Design review: a minibinder against a YCII-related domain-containing protein

The binder covers a helical stretch on a YCII-related domain-containing protein from Saccharomycetales, close to a loop near the target's C-terminus. Proline and alanine give the patch a low, nonpolar middle, with charged side chains around it.

Target sequence: MLLSRALKPLSFYRSIATKMAKIEWAVTIFDKPGADRTAVRPRHVAAIPDAVNAGVFTAAGAIYKDVEKTQFAGSTFHMMAESKEEIAEILKKDIYYEEGIWDIDSIVAYPAGIAVRIAKPMAGVKI

Starting binder, 73 residues: SEEEEVIEEIKGKSEKEVEKIVKKYAKKMPPKTLRELAKKGRKELKDTKNGRILLAIIQMALEDRGEPPLTEQ

Here is the predicted structure of the unmutated complex.
Amino acid sequence: MLLSRALKPLSFYRSIATKMAKIEWAVTIFDKPGADRTAVRPRHVAAIPDAVNAGVFTAAGAIYKDVEKTQFAGSTFHMMAESKEEIAEILKKDIYYEEGIWDIDSIVAYPAGIAVRIAKPMAGVKI
Amino acid sequence: SEEEEVIEEIKGKSEKEVEKIVKKYAKKMPPKTLRELAKKGRKELKDTKNGRILLAIIQMALEDRGEPPLTEQ
């Protein structure tokens, strides 16, 4: 793909979806050993609808250590991003990173081809 | 009412302050009061970030007590 390298104003960069293609990634990140996400979970959950409505998250949820879902292991997402580096930068803005919940070095991220998607509604999601 | 006072206290506060304030009150509120707080919070705060924090804390408090979850009403 050939892209123009002409200098552009800052406002253009906020609308440059056509400059570099964002693709969908399957992403998993684990909590640090001994971390307790429940202390800040309300603020993390409250931010999810905004990320979905902005097109950054296409799926989001918790992952667990057990089938009964009683012990958190981390988080899973489908995310729109250009690269693994961008995924890490997005996750570093999350309260779970800021409060020392997530192990940033545990990120597993691969491009994903989602063949089927069954909606699960969330209050505040508008798309 | 107690629910209205909580909502007025958290209006204009930071997300961190809302979390602290709502957790403090929710620990002491019986399930019926928590559900009324959720109802008033949906009405007054709608789909704001602070409204979502309020509902998440109420949901956690009901869950901790073995009570039925909040419904989308």
């Amino acid at each position: 793909m050939l892209l123009s390298r002409a200098l552009k104003p800052l406002s253009f960069y906020r609308s440059i979806a056509t400059k570099m293609a964002k693709i969908e990634w399957a992403v998993t990140i684990f909590d640090k050993p001994g971390a307790d996400r429940t202390a800040v979970r309300p603020r993390h959950v409250a931010a999810i609808p905004d990320a979905v409505n902005a097109g950054v998250f296409t799926a989001a949820g918790a992952i667990y250590k057990d089938v009964e879902k009683t012990q958190f292991a981390g988080s899973t997402f489908h995310m729109m991003a250009e690269s693994k580096e961008e995924i890490a930068e997005i996750l570093k803005k999350d309260i779970y990173y800021e409060e020392g919940i997530w192990d940033i070095d545990s990120i597993v991220a691969y491009p994903a081809g989602i063949a089927v998607r069954i909606a699960k509604p969330m209050a505040g999601v508008k798309i | 009412s107690e629910e209205e006072e909580v909502i007025e206290e958290i209006k204009g506060k930071s997300e961190k302050e809302v979390e602290k304030i709502v957790k403090k009150y929710a620990k002491k509120m019986p399930p019926k009061t928590l559900r009324e707080l959720a109802k008033k919070g949906r009405k007054e705060l709608k789909d704001t970030k602070n409204g979502r924090i309020l509902l998440a804390i109420i949901q956690m408090a009901l869950e901790d007590r073995g009570e039925p979850p909040l419904t989308e009403q």

At the start, A56, I57 and M60 in binder helix 4 rest on target P42. Binder E15, K16 and E19 in helix 2 join I53 around target R43, while binder K49 and R52 form salt bridges with target D50. All structures and outcomes are computed rather than measured, so any statement about binding is a prediction from a modeled interface. Below, target residues are marked as such, and all others belong to the binder.

1. E19T, K23M, G51Y and R52K together score above the start and become the running best. In helix 2, E19 gives up its salt bridge with target R43 and K23 its hydrogen bond to the backbone of target A39. Their uncharged successors both lie against target P42, plausibly a better match for its nonpolar ring. K52 keeps the salt bridge with target D50 but lacks arginine's contacts with target A46 and P49, and Y51 makes no lasting contact. The pose shifts, bringing L70 onto target A123, and no single replacement can be credited.

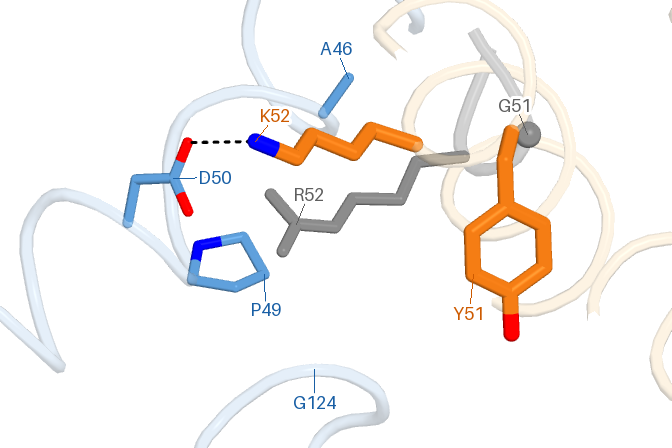
R52K and G51Y are shown with target A46, P49, D50 and G124, with old side chains in gray, new ones in orange and target residues in blue. Each close-up shows one of several predicted models, with close polar atoms joined by dashes; the description keeps to bonds found in a majority of the models.

2. L70I ranks higher and is carried forward. Both side chains, in the binder's C-terminal tail, touch target A123. With isoleucine, L55 also reaches that alanine and E15 settles against target R43, so the branch nearer the backbone may help seat the binder.

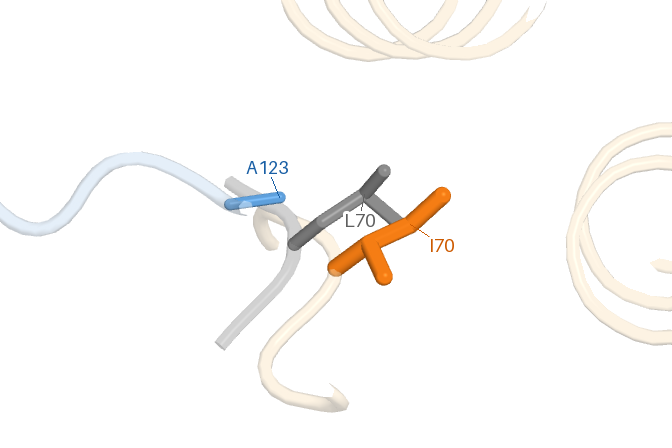
L70I is shown beside target A123.

3. The variant with T19I, M23F, M60F and E72M scores below the running best. I19 adds contact with target R43, but both phenylalanines meet the same residues as the methionines did, and M72 only grazes the target loop. Meanwhile I53 and A56 lose target A46, although K52 gains it. Extra bulk around target P42 may disturb the fit of helix 4.

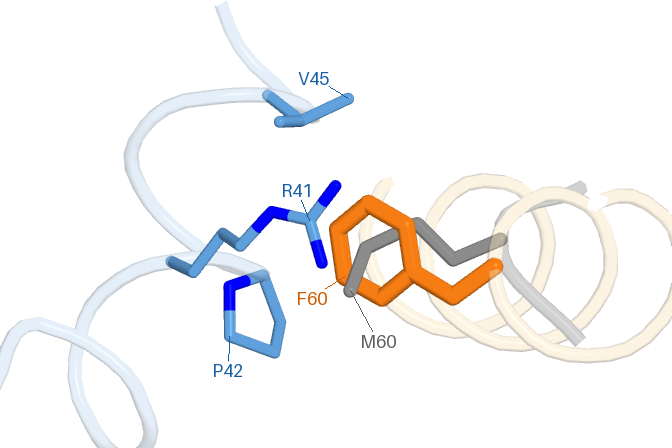
M60F is shown with target R41, P42 and V45.

4. With K16A, L55V, I57Q and E63I, the design ranks far lower, and the model cannot place it reliably. In the running best, I57 lies on target P42, L55 touches target A123 and E63 pairs with target K120. A polar amide against the proline and the loss of the acid are both plausible costs, but there are no dependable new contacts to separate them.

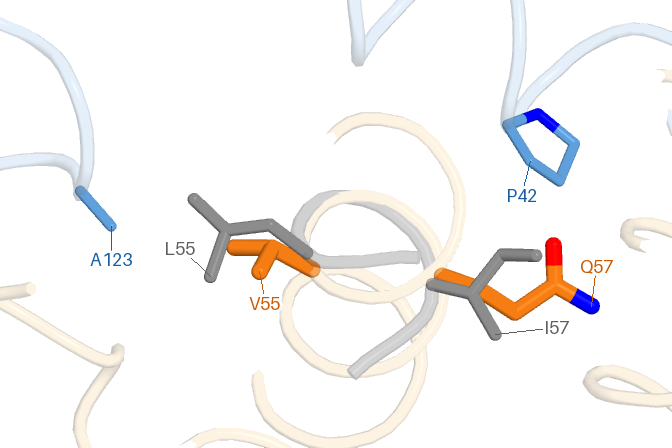
I57Q and L55V are shown with target P42 and A123.

5. E9A, I57V, Q59N and D64E score above the running best, and all are kept. V57 preserves the nonpolar contact with target P42 using a smaller side chain, and neighboring A56 moves from target A46 onto that proline. K52 gains target A46, while N59 and L55 no longer rest on target A123. Positions 9 and 64 stay out of the interface. Helix 4 may now fit more closely around the proline, though valine's share is not isolated.

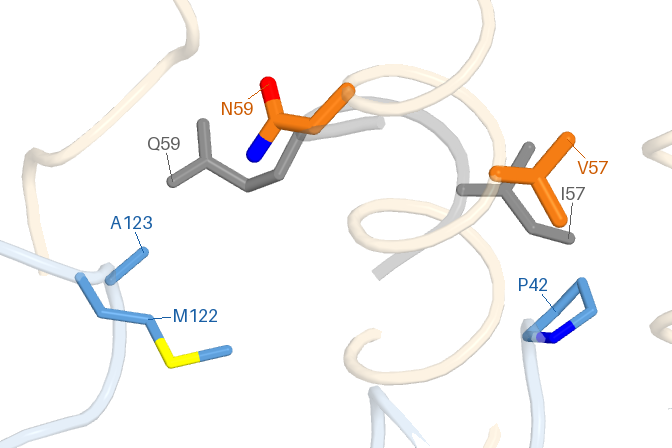
I57V and Q59N are shown with target P42, M122 and A123.

6. Combining K20E, V22A and E44Q gives a variant that ranks higher and becomes the running best. These positions in helices 2 and 3 have no stable contact with the target before or after. The contacts do not explain the gain.

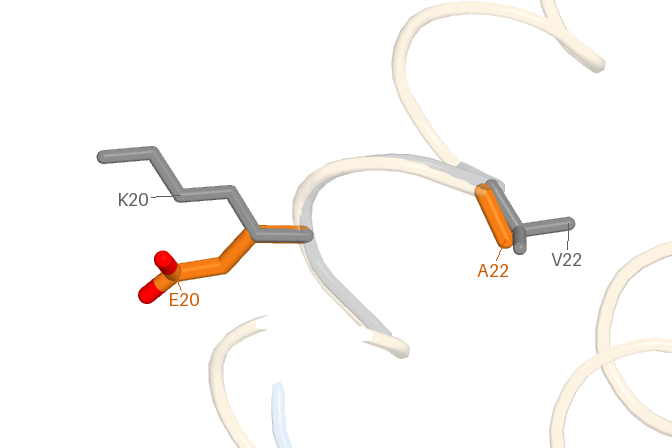
K20E and V22A are shown on the binder, with no target residue near enough to draw.

7. K16E, M23K and Q44K rank lower. K16 had lain against target R43, whereas E16 only brushes it despite the complementary charge. K23 gains a hydrogen bond to the backbone of target T38 and contact with target P42, E15 gains a salt bridge with target R43, and K44 stays clear of the target. The added contacts bring no net benefit, and the cause of the drop is unclear.

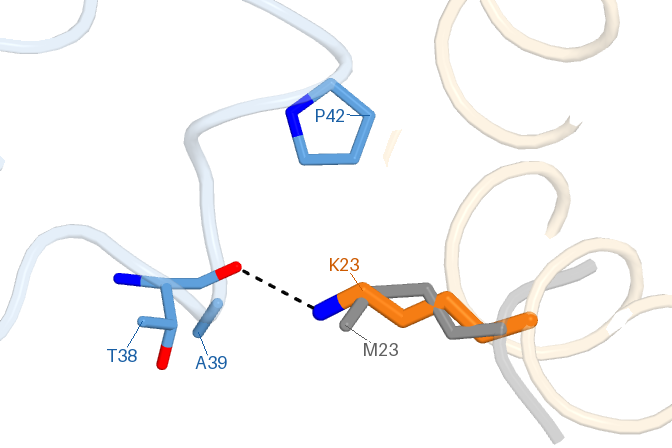
M23K is shown with target T38, A39 and P42.

8. The set E15D, T19E, E20K and V57I scores far below the running best. The shorter D15 nearly loses target R43, while E19 forms a salt bridge and a backbone hydrogen bond with it. I57 still meets target P42, K20 has no steady partner, and K52 loses target A46. The replacements at 19, 20 and 57 undo parts of earlier gains. One reading is that larger side chains beside the proline cost more than the salt bridge returns.

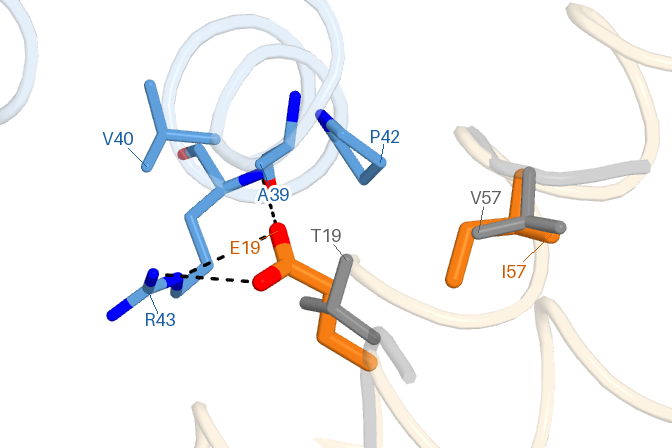
T19E and V57I are shown with target A39, V40, P42 and R43.

9. E15D, L55I, M60F and E72D leave the ranking about level and are not adopted. D15 holds onto target R43 here, I55 remains marginal at target A123, and F60 adds target V45 to methionine's contacts. D72 hydrogen-bonds to the backbone of target G124 as Q73 lets go of it, which looks like an even exchange. Neither D15 nor F60 necessarily brings a lower rank.

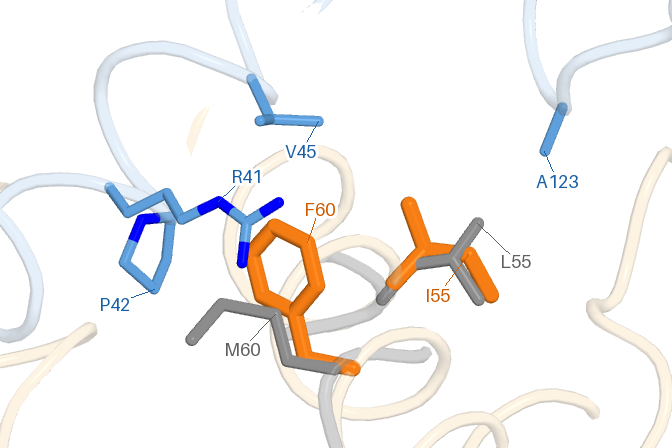
M60F and L55I are shown with target R41, P42, V45 and A123.

10. K52R alone scores above the running best, so the starting arginine returns and is kept. Both residues lie along target A46 and form a salt bridge with target D50, and the only other change is that I53 leaves target R43. Arginine's broad guanidinium group may engage the aspartate with better geometry. This suggests that variant 1 gained in spite of its lysine.

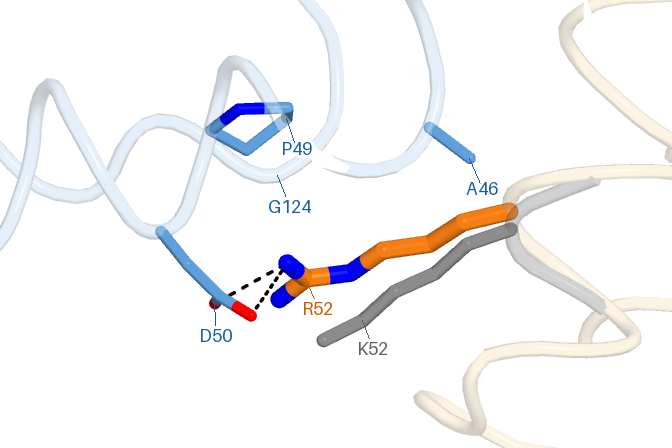
K52R is shown with target A46, P49, D50 and G124.

11. A variant carrying R52K, I53K, M60K and Q73E ranks far lower and has no trustworthy placement on the target. Beforehand, I53 covers target A46, M60 lies across target R41 and P42, and Q73 hydrogen-bonds to the target loop. Lysines at 53 and 60 would put charge onto nonpolar surface, the latter beside an arginine, probably adding to the cost of losing R52.

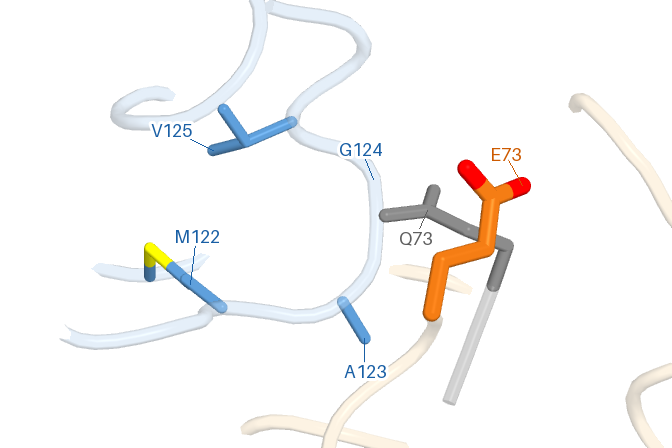
Q73E is shown with target M122, A123, G124 and V125, with the variant laid onto the earlier design's pose.

12. R52Q, T71I and Q73Y score far below the running best. Q52 still touches target A46 but, being neutral, has no salt bridge with target D50. In the tail, I71 keeps target P121 yet loses the backbone hydrogen bond with target A123, and Y73 leans on the loop without glutamine's hydrogen bonds to target G124 and V125. Losses at either site could account for the drop.

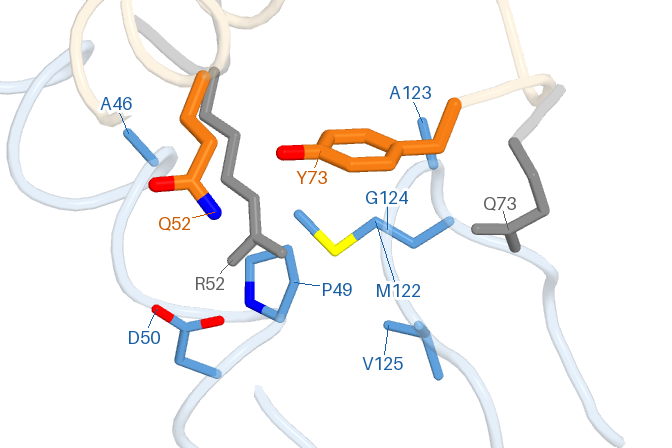
Q73Y and R52Q are shown with target A46, D50 and the loop from M122 to V125.

13. With T19V, M23N, R52M and T71Y, the binder ranks lower. M52 preserves contact with target A46 but cannot pair with target D50, a likely cost. V19 adds target R43, N23 leaves the interface, and E63 loses the salt bridge it has by now formed with target R41. Y71 retains threonine's contacts, including the main-chain hydrogen bond to target A123, so that bond does not require threonine.

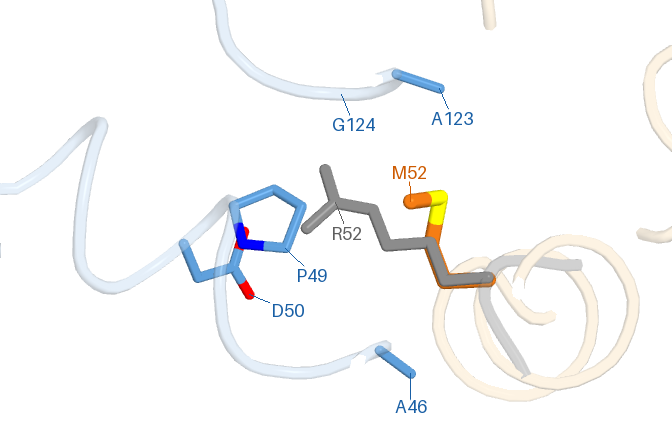
R52M is shown with target A46, P49, D50, A123 and G124.

14. K49M, R52G, T71K and Q73M together rank far lower. Glycine loses the salt bridge with target D50 and most of the contact with target A46, and it may also loosen helix 4. M49 picks up target A46 without rescuing the variant. K71 keeps threonine's contacts, but M73 lacks glutamine's hydrogen bonds, and E63 again parts from target R41.

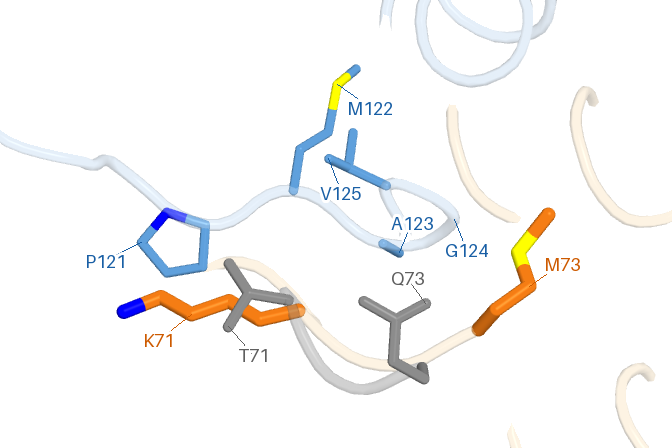
Q73M and T71K are shown with the target loop from P121 to V125.

15. M23Q scores about even with the running best, and M23 stays. Methionine only skims target T38 and P42, while glutamine hydrogen-bonds to the backbone of target T38. At this edge of the interface, the new bond may do little more than replace one with water.

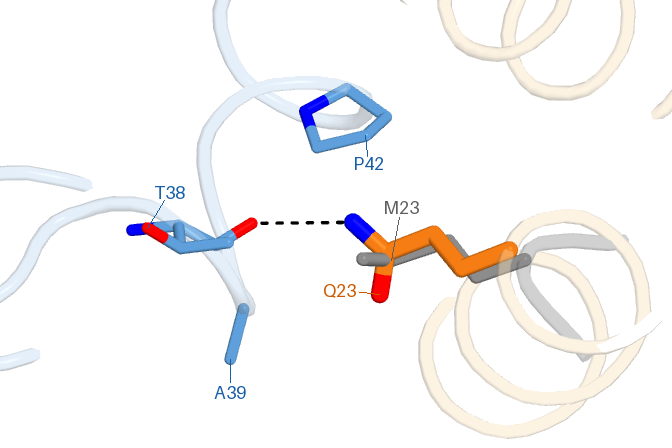
M23Q is shown with target T38, A39 and P42.

16. Q73F ranks about the same and is not carried forward. The terminal residue trades hydrogen bonds to the backbone of target G124 and V125 for nonpolar contact with target A123 and G124. Those bonds therefore appear replaceable, which points toward position 52 as a likelier source of the losses in variants 12 and 14.

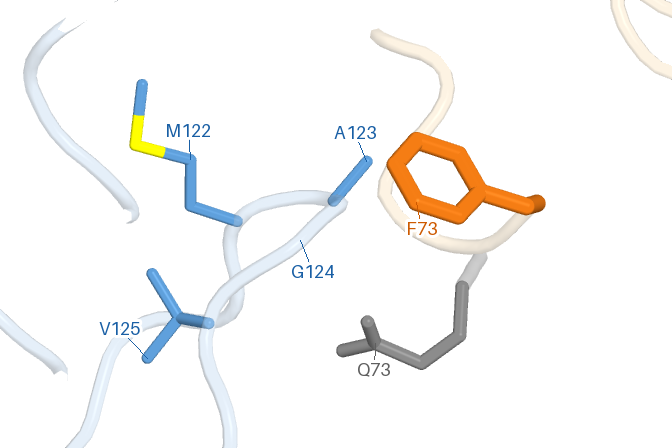
Q73F is shown with target M122, A123, G124 and V125.

17. The combination of R52K, A56E, E63A and E72Q scores far below the running best, and no reliable complex emerges. A56 normally sits against target P42 and V45, where a long, charged glutamate probably fits poorly. A63 also removes the acid that paired with target R41, and K52 reverses an established gain. E72 had only a glancing contact with target A123.

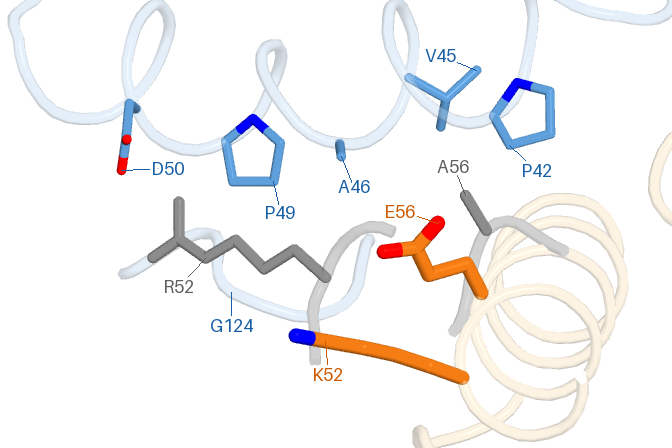
A56E and R52K are shown with target P42, V45, A46 and D50.

18. I7V, T19V, K49A and R52K rank far lower. Position 7 is outside the interface, A49 gives up a faint contact with target A46, and V19 reaches target R43 as K16 leaves it. K52 keeps arginine's partners, though variant 10 shows that lysine scores below arginine here. These modest contact changes do not explain the size of the drop.

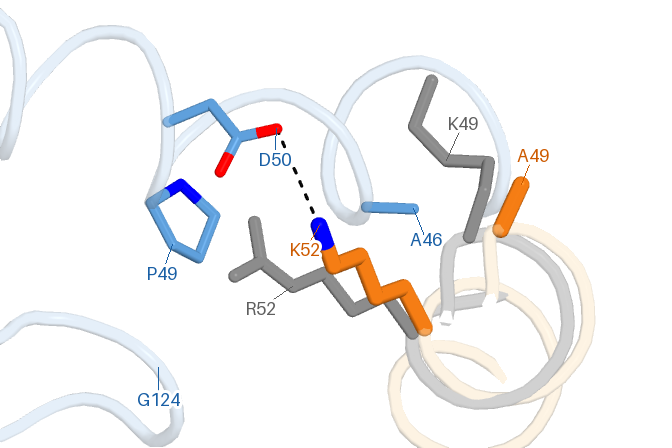
R52K and K49A are shown with target A46, P49, D50 and G124.

The best design overall is variant 10, which ranks far higher than the start and has a confidently predicted interface. It carries E9A, E19T, K20E, V22A, K23M, E44Q, G51Y, I57V, Q59N, D64E and L70I, with the original R52 restored.

Final binder: SEEEEVIEAIKGKSEKEVTEIAMKYAKKMPPKTLRELAKKGRKQLKDTKNYRILLAVINMALEERGEPPITEQ

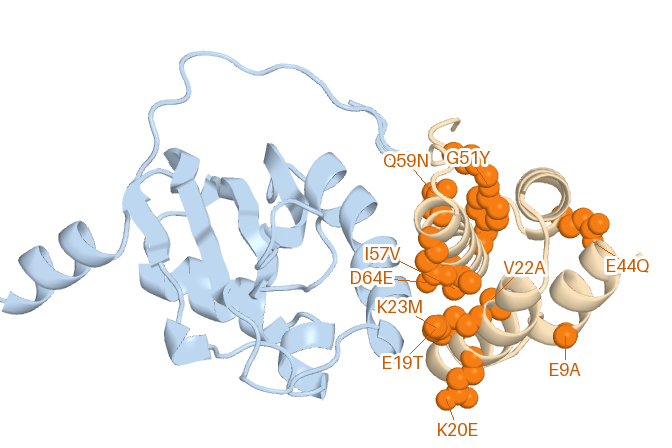
The whole final complex is shown with the target in pale blue, the binder in pale orange and side chains that differ from the start as orange spheres.

The predictions favor a compact, mostly nonpolar face over target P42, V45 and A46. Binder I53, A56, V57 and M60 supply it, with a small, uncharged T19 alongside and E15 and K16 against target R43. The clearest single preference is arginine at 52, lying along target A46 and pairing with target D50. Further along helix 4, E63 offers an acid to target R41, though its value is not isolated. In the tail, isoleucine is favored over leucine at 70, and the backbone at 71 pairs with target A123. Position 73 accepts glutamine or phenylalanine, just as position 23 in helix 2 accepts methionine or glutamine.

The predictions argue against giving up R52 and, on the evidence of combined replacements, against charged or polar side chains at 53, 56, 57 and 60 or enlarging several residues around target P42 at once. Extra hydrogen bonds and salt bridges from helix 2 bring no predicted gain in the variants that add them, so the close fit of helix 4 deserves priority.